Engineer: The target is a putative transcriptional regulator from Halobacteroidaceae: MKEKIEDTVPLLKALADERRLQIINLLSCGKMCVCDLTDNLEISQPNMSHHLKVLKNAGLIKATKRGKWVDYELDNERIKELQKNLDFMVTKQPHQPDLEKSNC

The starting antibody Fv, numbered sequentially along each chain, is: VH: QVQLVQSGAEVKKPGSSVKVSCKASGGSFDRSDFSWVRQAPGQGLEYLGWIVPIMGSTKYNEKFKGRVTITADKSTSTAYMELSSLRSEDTAVYYCARNIPTPKGKDSEDYWGQGTMVTVSS VL: DVVMTQSPLSLPVTLGQPASISCRSSQSLVDKDGINQLYWFQQRPGQSPRRLIYKASNRDSGVPDRFSGSGSGTDFTLKISRVEAEDVGVYYCMQAIQEIETFGQGTKLEIK

Analyst: All structures and outcomes here are computed predictions, with no binding measurements behind them.

Engineer: What happens with heavy M55→D / light D33→E?

Analyst: The modelled interface deteriorates, so the start remains the running best. Heavy M55 lies against target W69 and V70, while light D33 has no consistent partner. The variant cannot be placed reliably, but a carboxylate plausibly suits that nonpolar patch poorly.

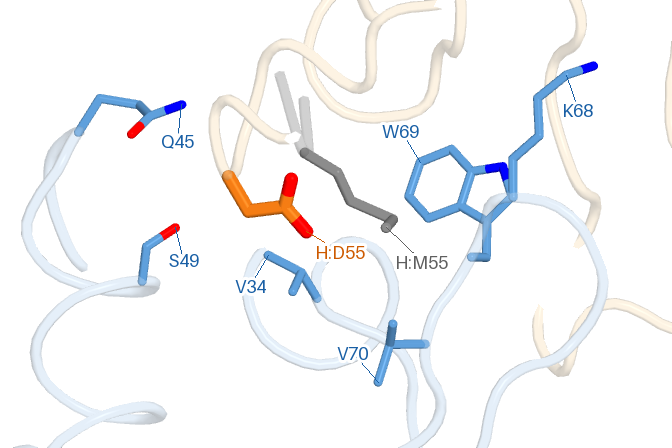
Heavy M55→D near target W69 and V70, with the old side chain gray, the new one orange and target residues blue. Here and below, any dashes link polar atoms that lie close in one sampled model; some don't hold up in repeat predictions, and the text doesn't count them.

Engineer: And heavy V52→E / I54→G?

Analyst: That design underperforms badly in silico. Heavy V52 rests on target K68 and W69, and heavy I54 covers target V34, T38, Q45 and W69. No dependable pose emerges, perhaps because one hydrophobic side chain becomes charged and the other disappears.

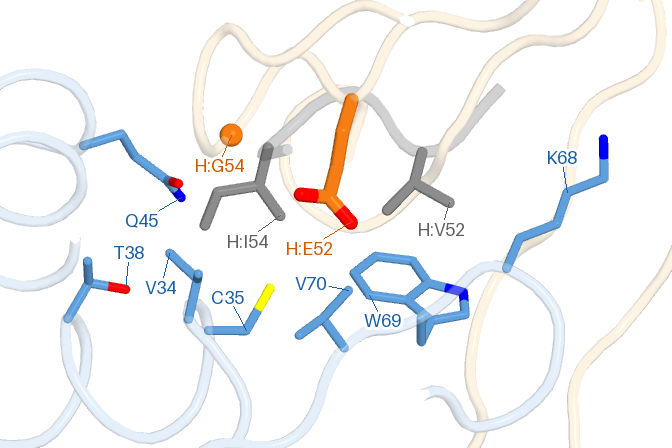
Heavy V52→E / I54→G among target V34, T38, Q45, K68 and W69.

Engineer: How does heavy D30→N / K104→R fare?

Analyst: It outperforms the start in silico and becomes the running best. Heavy K104 only grazes target D36, whereas arginine lies against target C29, hydrogen-bonds to its backbone and adds a backbone hydrogen bond with target D36. Heavy position 30 stays peripheral, so arginine is the likelier contributor, though neither swap is tested alone. The gain comes despite target K68 losing its salt bridge to heavy D33 and hydrogen bond to heavy Y47.

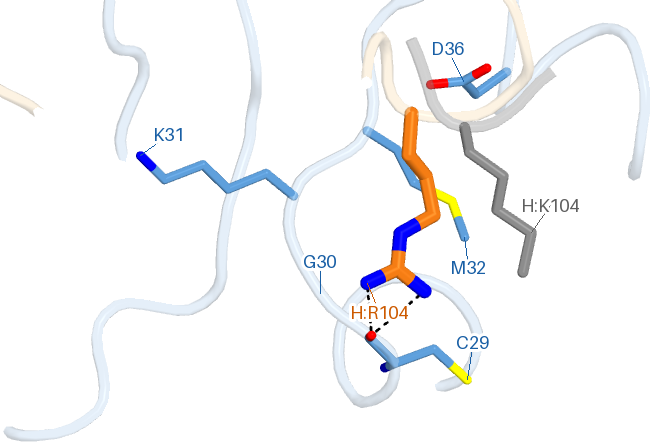
Heavy K104→R beside target C29, G30, M32 and D36.

Engineer: From there, what about heavy P103→A / light E99→K?

Analyst: The modelled interface deteriorates. Light E99, in CDR-L3, forms a salt bridge with target K65, and lysine puts two positive charges together instead. That repulsion probably outweighs the polar bonds gained around target K68. Heavy position 103 skims target D36 either way.

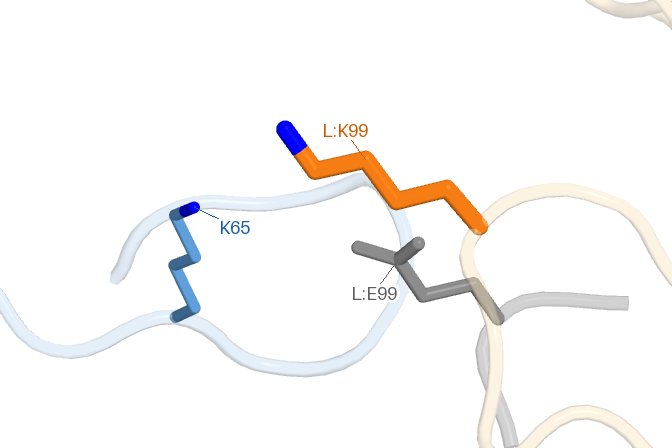
Light E99→K next to target K65.

Engineer: What does heavy D33→W / P103→R do?

Analyst: It underperforms by a wide margin in silico, with no trustworthy pose. Heavy D33, in CDR-H1, sits against target K68 and W69 and hydrogen-bonds to the latter, while heavy P103 is marginal. Tryptophan may be too bulky for the small aspartate's place.

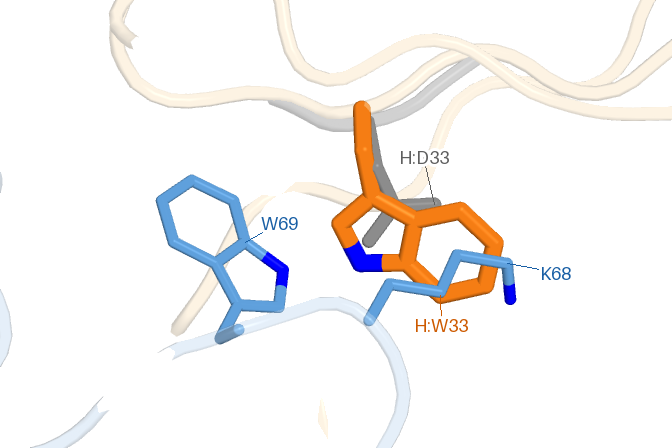
Heavy D33→W, overlaid on the earlier pose, with target K68 and W69.

Engineer: And heavy S32→M / D33→Q?

Analyst: The modelled interface deteriorates sharply. Heavy S32 only brushes target W69, and the new contacts are too uncertain to describe. Glutamine lengthens heavy position 33 and removes its negative charge beside target K68, suggesting that a short acid fits better, although methionine could also contribute.

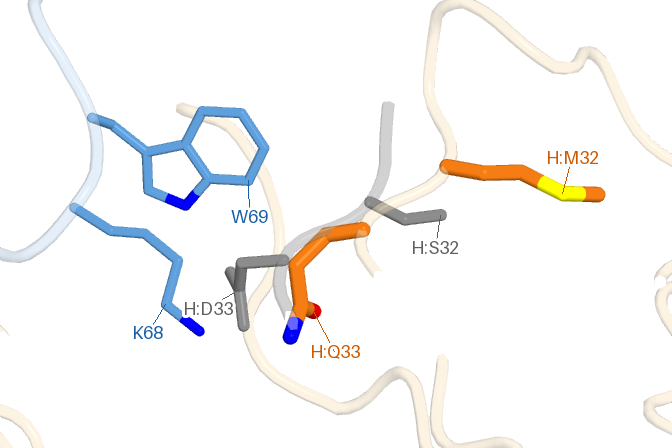
Heavy S32→M / D33→Q beside target K68 and W69.

Engineer: What comes of heavy W50→K / G105→E?

Analyst: This design falls far below the running best in silico and has no reliable placement. Heavy W50, in CDR-H2, lies against target K68, so lysine would replace a broad aromatic surface with a like charge. Heavy G105 has only a glancing contact with target R66 to lose.

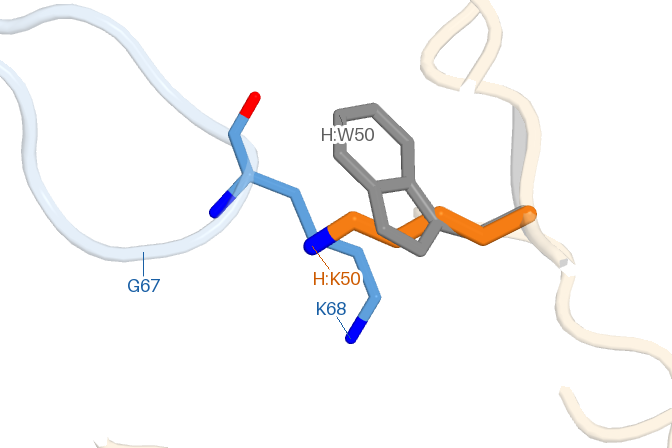
Heavy W50→K, superimposed on the earlier pose, with target G67 and K68.

Engineer: How about heavy M55→L / P101→Q?

Analyst: The modelled interface improves, and both swaps join the running best. Leucine keeps contact with target W69 and trades target V70 for V34. Glutamine, in CDR-H3, rests on target W69 as proline does, but its amide also hydrogen-bonds to target R66. Elsewhere, target K68 gains a salt bridge with heavy D33 and a hydrogen bond with heavy S35. Either swap, or both, could be responsible.

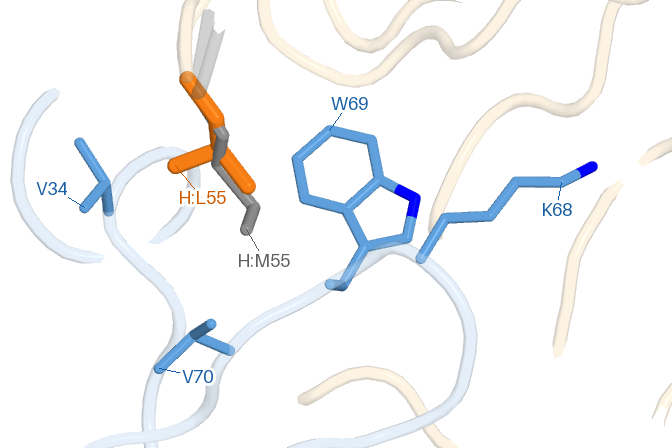
Heavy M55→L among target V34, K68, W69 and V70.

Engineer: On that background, what does heavy S35→I / G105→D give?

Analyst: It underperforms in silico. Isoleucine lacks the hydroxyl that lets heavy S35 hydrogen-bond to target K68, and the new aspartate hardly reaches target R66. Hydrogen bonds from heavy Y47 to target K68 and from heavy R104 to target C29 also vanish, so lost polar contacts are the likely cost.

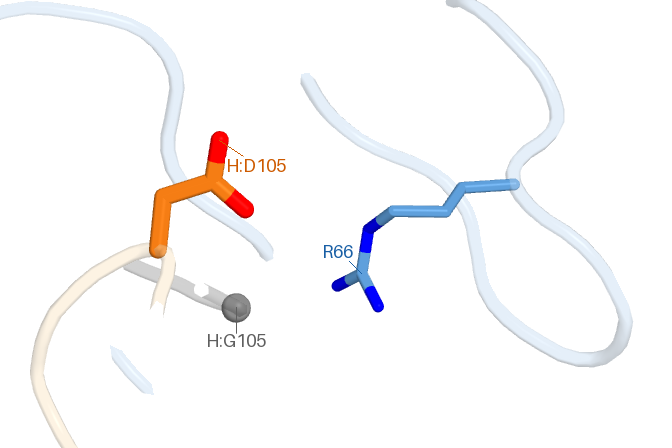
Heavy G105→D near target R66.

Engineer: And heavy L55→K / Q101→I?

Analyst: The modelled interface deteriorates. Lysine hydrogen-bonds to the backbone of target K68 but gives up leucine's packing against target V34 and W69. Isoleucine touches target C35 and W69 but cannot hydrogen-bond to target R66. The new contacts apparently fail to repay the old ones.

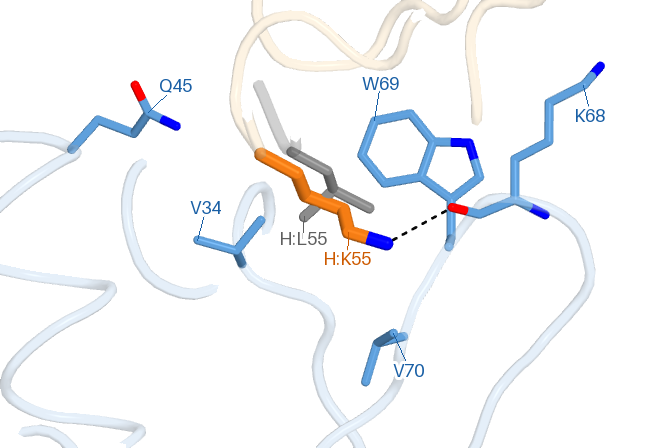
Heavy L55→K with target V34, K68 and W69.

Engineer: What is the result of heavy R31→W / R104→M?

Analyst: It underperforms severely in silico. Heavy R31 forms salt bridges with target D36 and D39; tryptophan still touches both and hydrogen-bonds to the latter, but offers no charge. Methionine loses heavy R104's contacts with target C29, G30, M32 and D36, merely grazing target R66. This acidic helix and its surroundings seem to favor arginine's charge and hydrogen bonding.

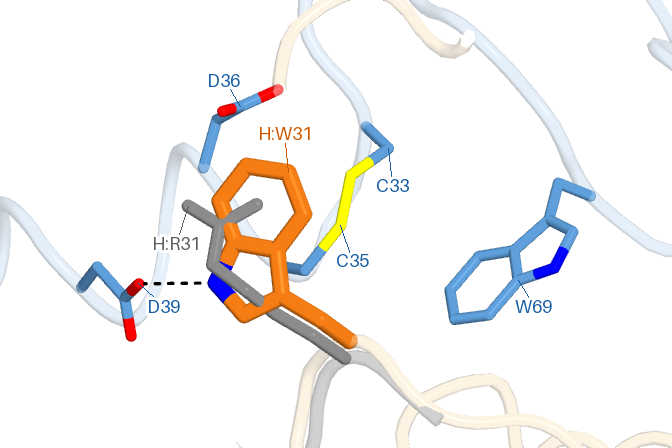
Heavy R31→W facing target C35, D36 and D39.

Engineer: What about heavy I54→T / Q101→V?

Analyst: Here the modelled interface deteriorates. Threonine keeps the backbone hydrogen bond with target Q45 and still meets target W69, but heavy positions 54 and 55 both lose target V34. Valine retains target W69 without the bond to target R66. Thinner hydrophobic coverage and the missing amide may both matter.

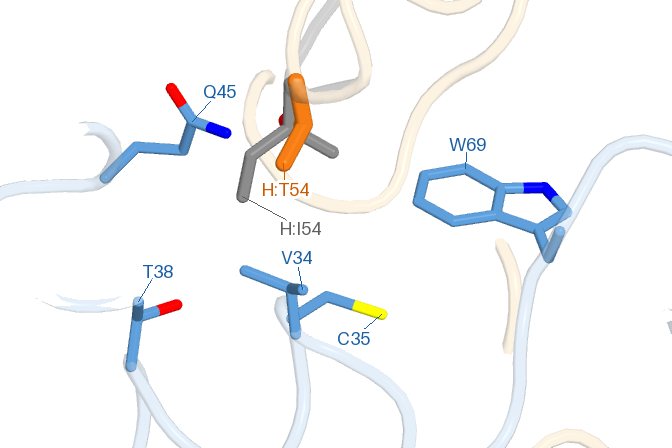
Heavy I54→T near target V34, Q45 and W69.

Engineer: How does heavy R31→I / S32→I compare?

Analyst: It greatly underperforms the running best in silico. The pose is unresolved, but isoleucine cannot reproduce heavy R31's salt bridges to target D36 and D39. Added bulk at heavy position 32, which scarcely meets target W69, might also disturb the loop.

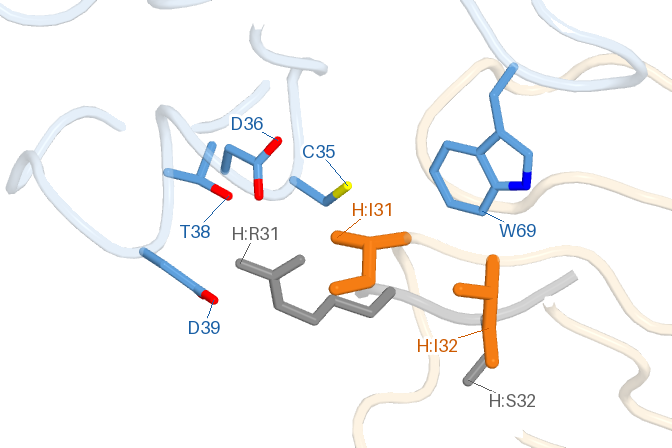
Heavy R31→I / S32→I, laid onto the earlier pose, with target D36, D39 and W69.

Engineer: And heavy I54→A / Q101→H?

Analyst: The modelled interface deteriorates. Alanine loses target V34 and the backbone hydrogen bond with target Q45, leaving only faint contacts. Histidine stays against target W69 and hydrogen-bonds there instead of to target R66. This again suggests that heavy position 54 needs hydrophobic bulk, though the swaps' effects cannot be separated.

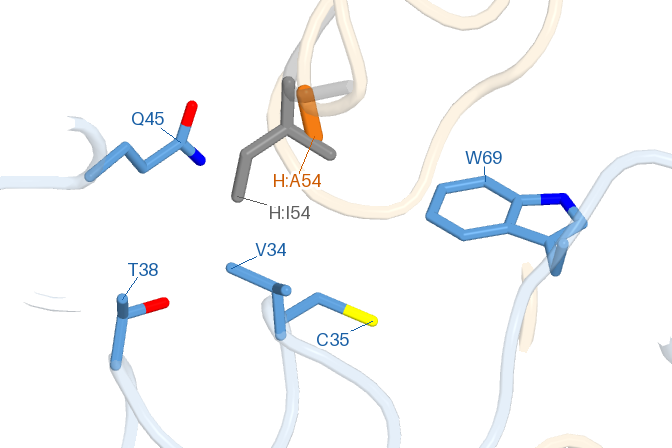
Heavy I54→A beside target V34, Q45 and W69.

Engineer: What follows from heavy G105→W / light K32→T?

Analyst: The design underperforms in silico. Despite its size, tryptophan only skims target K31 and R66. Threonine drops light K32's hydrogen bond to the backbone of target K65, and heavy R104 loses its backbone bond with target D36. A new salt bridge between light D33 and target K31 seems insufficient compensation.

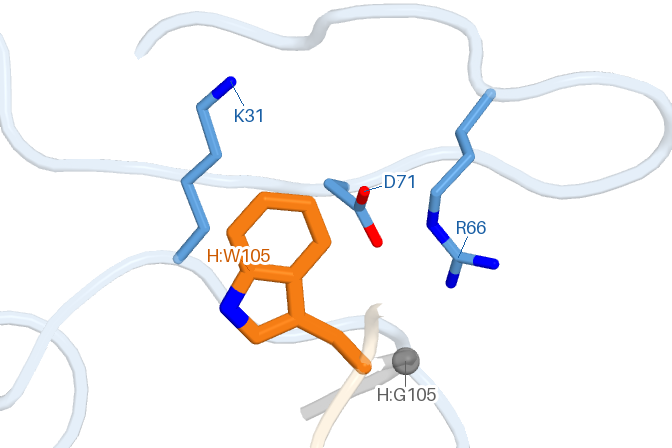
Heavy G105→W near target K31, R66 and D71.

Engineer: How about heavy S32→Y / L55→Y?

Analyst: The modelled interface deteriorates steeply, leaving no credible pose. Heavy L55 fits against target V34 and W69, with heavy S32 at the fringe of the latter. Either aromatic ring might crowd that region.

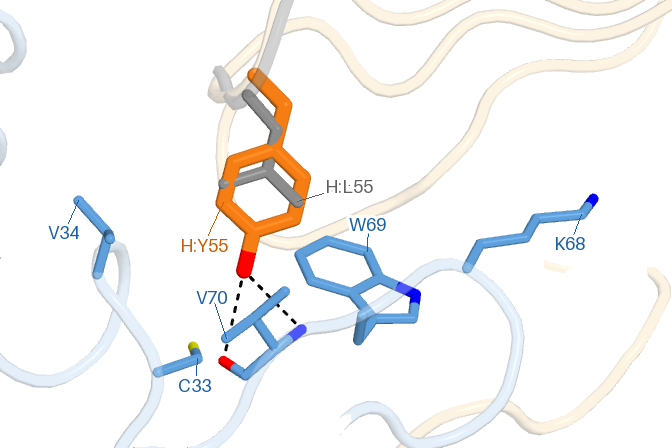
Heavy L55→Y among target V34, W69 and V70.

Engineer: What does heavy S32→D / light E99→D do?

Analyst: It underperforms in silico. The shorter light-chain acid keeps the salt bridge to target K65, and heavy position 32 still just brushes target W69. Heavy R31 loses its packing against target D36, but otherwise the contacts explain little.

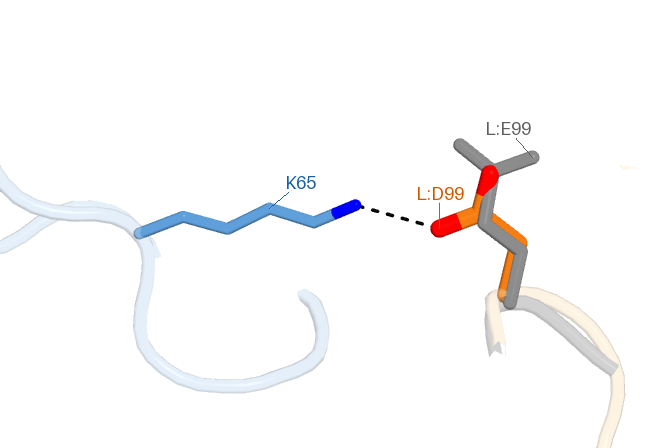
Light E99→D beside target K65.

Engineer: And heavy V52→I / L55→W?

Analyst: The modelled interface deteriorates greatly. Isoleucine keeps valine's contacts with target K68 and W69. Tryptophan retains target V34 but leaves W69 for target S49, L52 and Y72. Its bulk may distort the fit, so reaching more residues need not help.

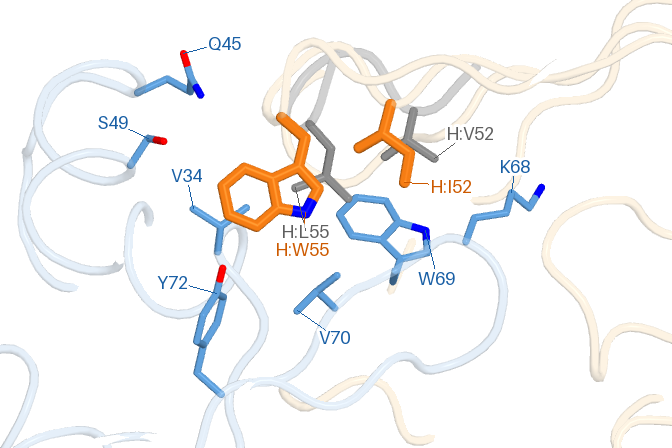
Heavy V52→I / L55→W with target V34, S49, K68, W69 and Y72.

Engineer: Which design is best overall?

Analyst: The one carrying heavy D30→N / M55→L / P101→Q / K104→R. It far outperforms the start in silico, and its interface is predicted with moderate confidence. Its sequence is: VH: QVQLVQSGAEVKKPGSSVKVSCKASGGSFNRSDFSWVRQAPGQGLEYLGWIVPILGSTKYNEKFKGRVTITADKSTSTAYMELSSLRSEDTAVYYCARNIQTPRGKDSEDYWGQGTMVTVSS VL: DVVMTQSPLSLPVTLGQPASISCRSSQSLVDKDGINQLYWFQQRPGQSPRRLIYKASNRDSGVPDRFSGSGSGTDFTLKISRVEAEDVGVYYCMQAIQEIETFGQGTKLEIK

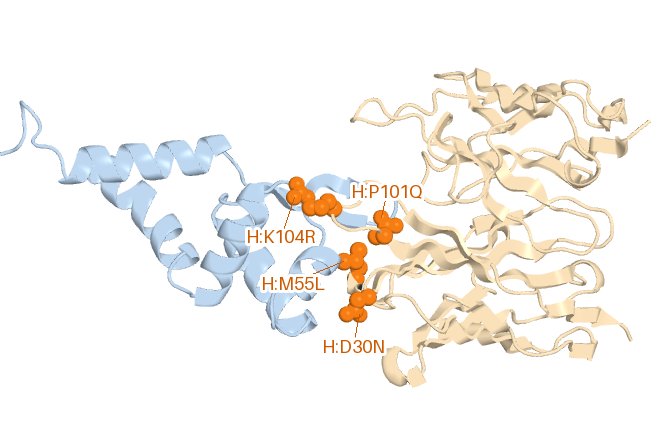
The whole final complex, with the target pale blue, the binder pale orange and side chains that differ from the start as orange spheres.

Engineer: So what does this target want from a binder?

Analyst: The predictions favor surrounding target K68 and W69. That lysine takes salt bridges from heavy D33 and light E101, hydrogen bonds from heavy S35 and Y47, and packing from heavy W50 and V52. Medium-sized aliphatic side chains, heavy I54 and L55, cover target V34 and W69, while heavy Q101 touches that tryptophan and offers an amide to target R66.

Further out, they favor heavy R31 opposite target D36 and D39, heavy R104 reaching target C29, and light K32 and E99 engaging the backbone and charge of target K65, respectively.

They disfavor removing those charge pairs, placing lysine against target lysines, shrinking heavy position 54, putting charged or aromatic residues at heavy 55, and enlarging heavy 32 or 33. Because every design pairs two swaps, each single-position preference remains an inference.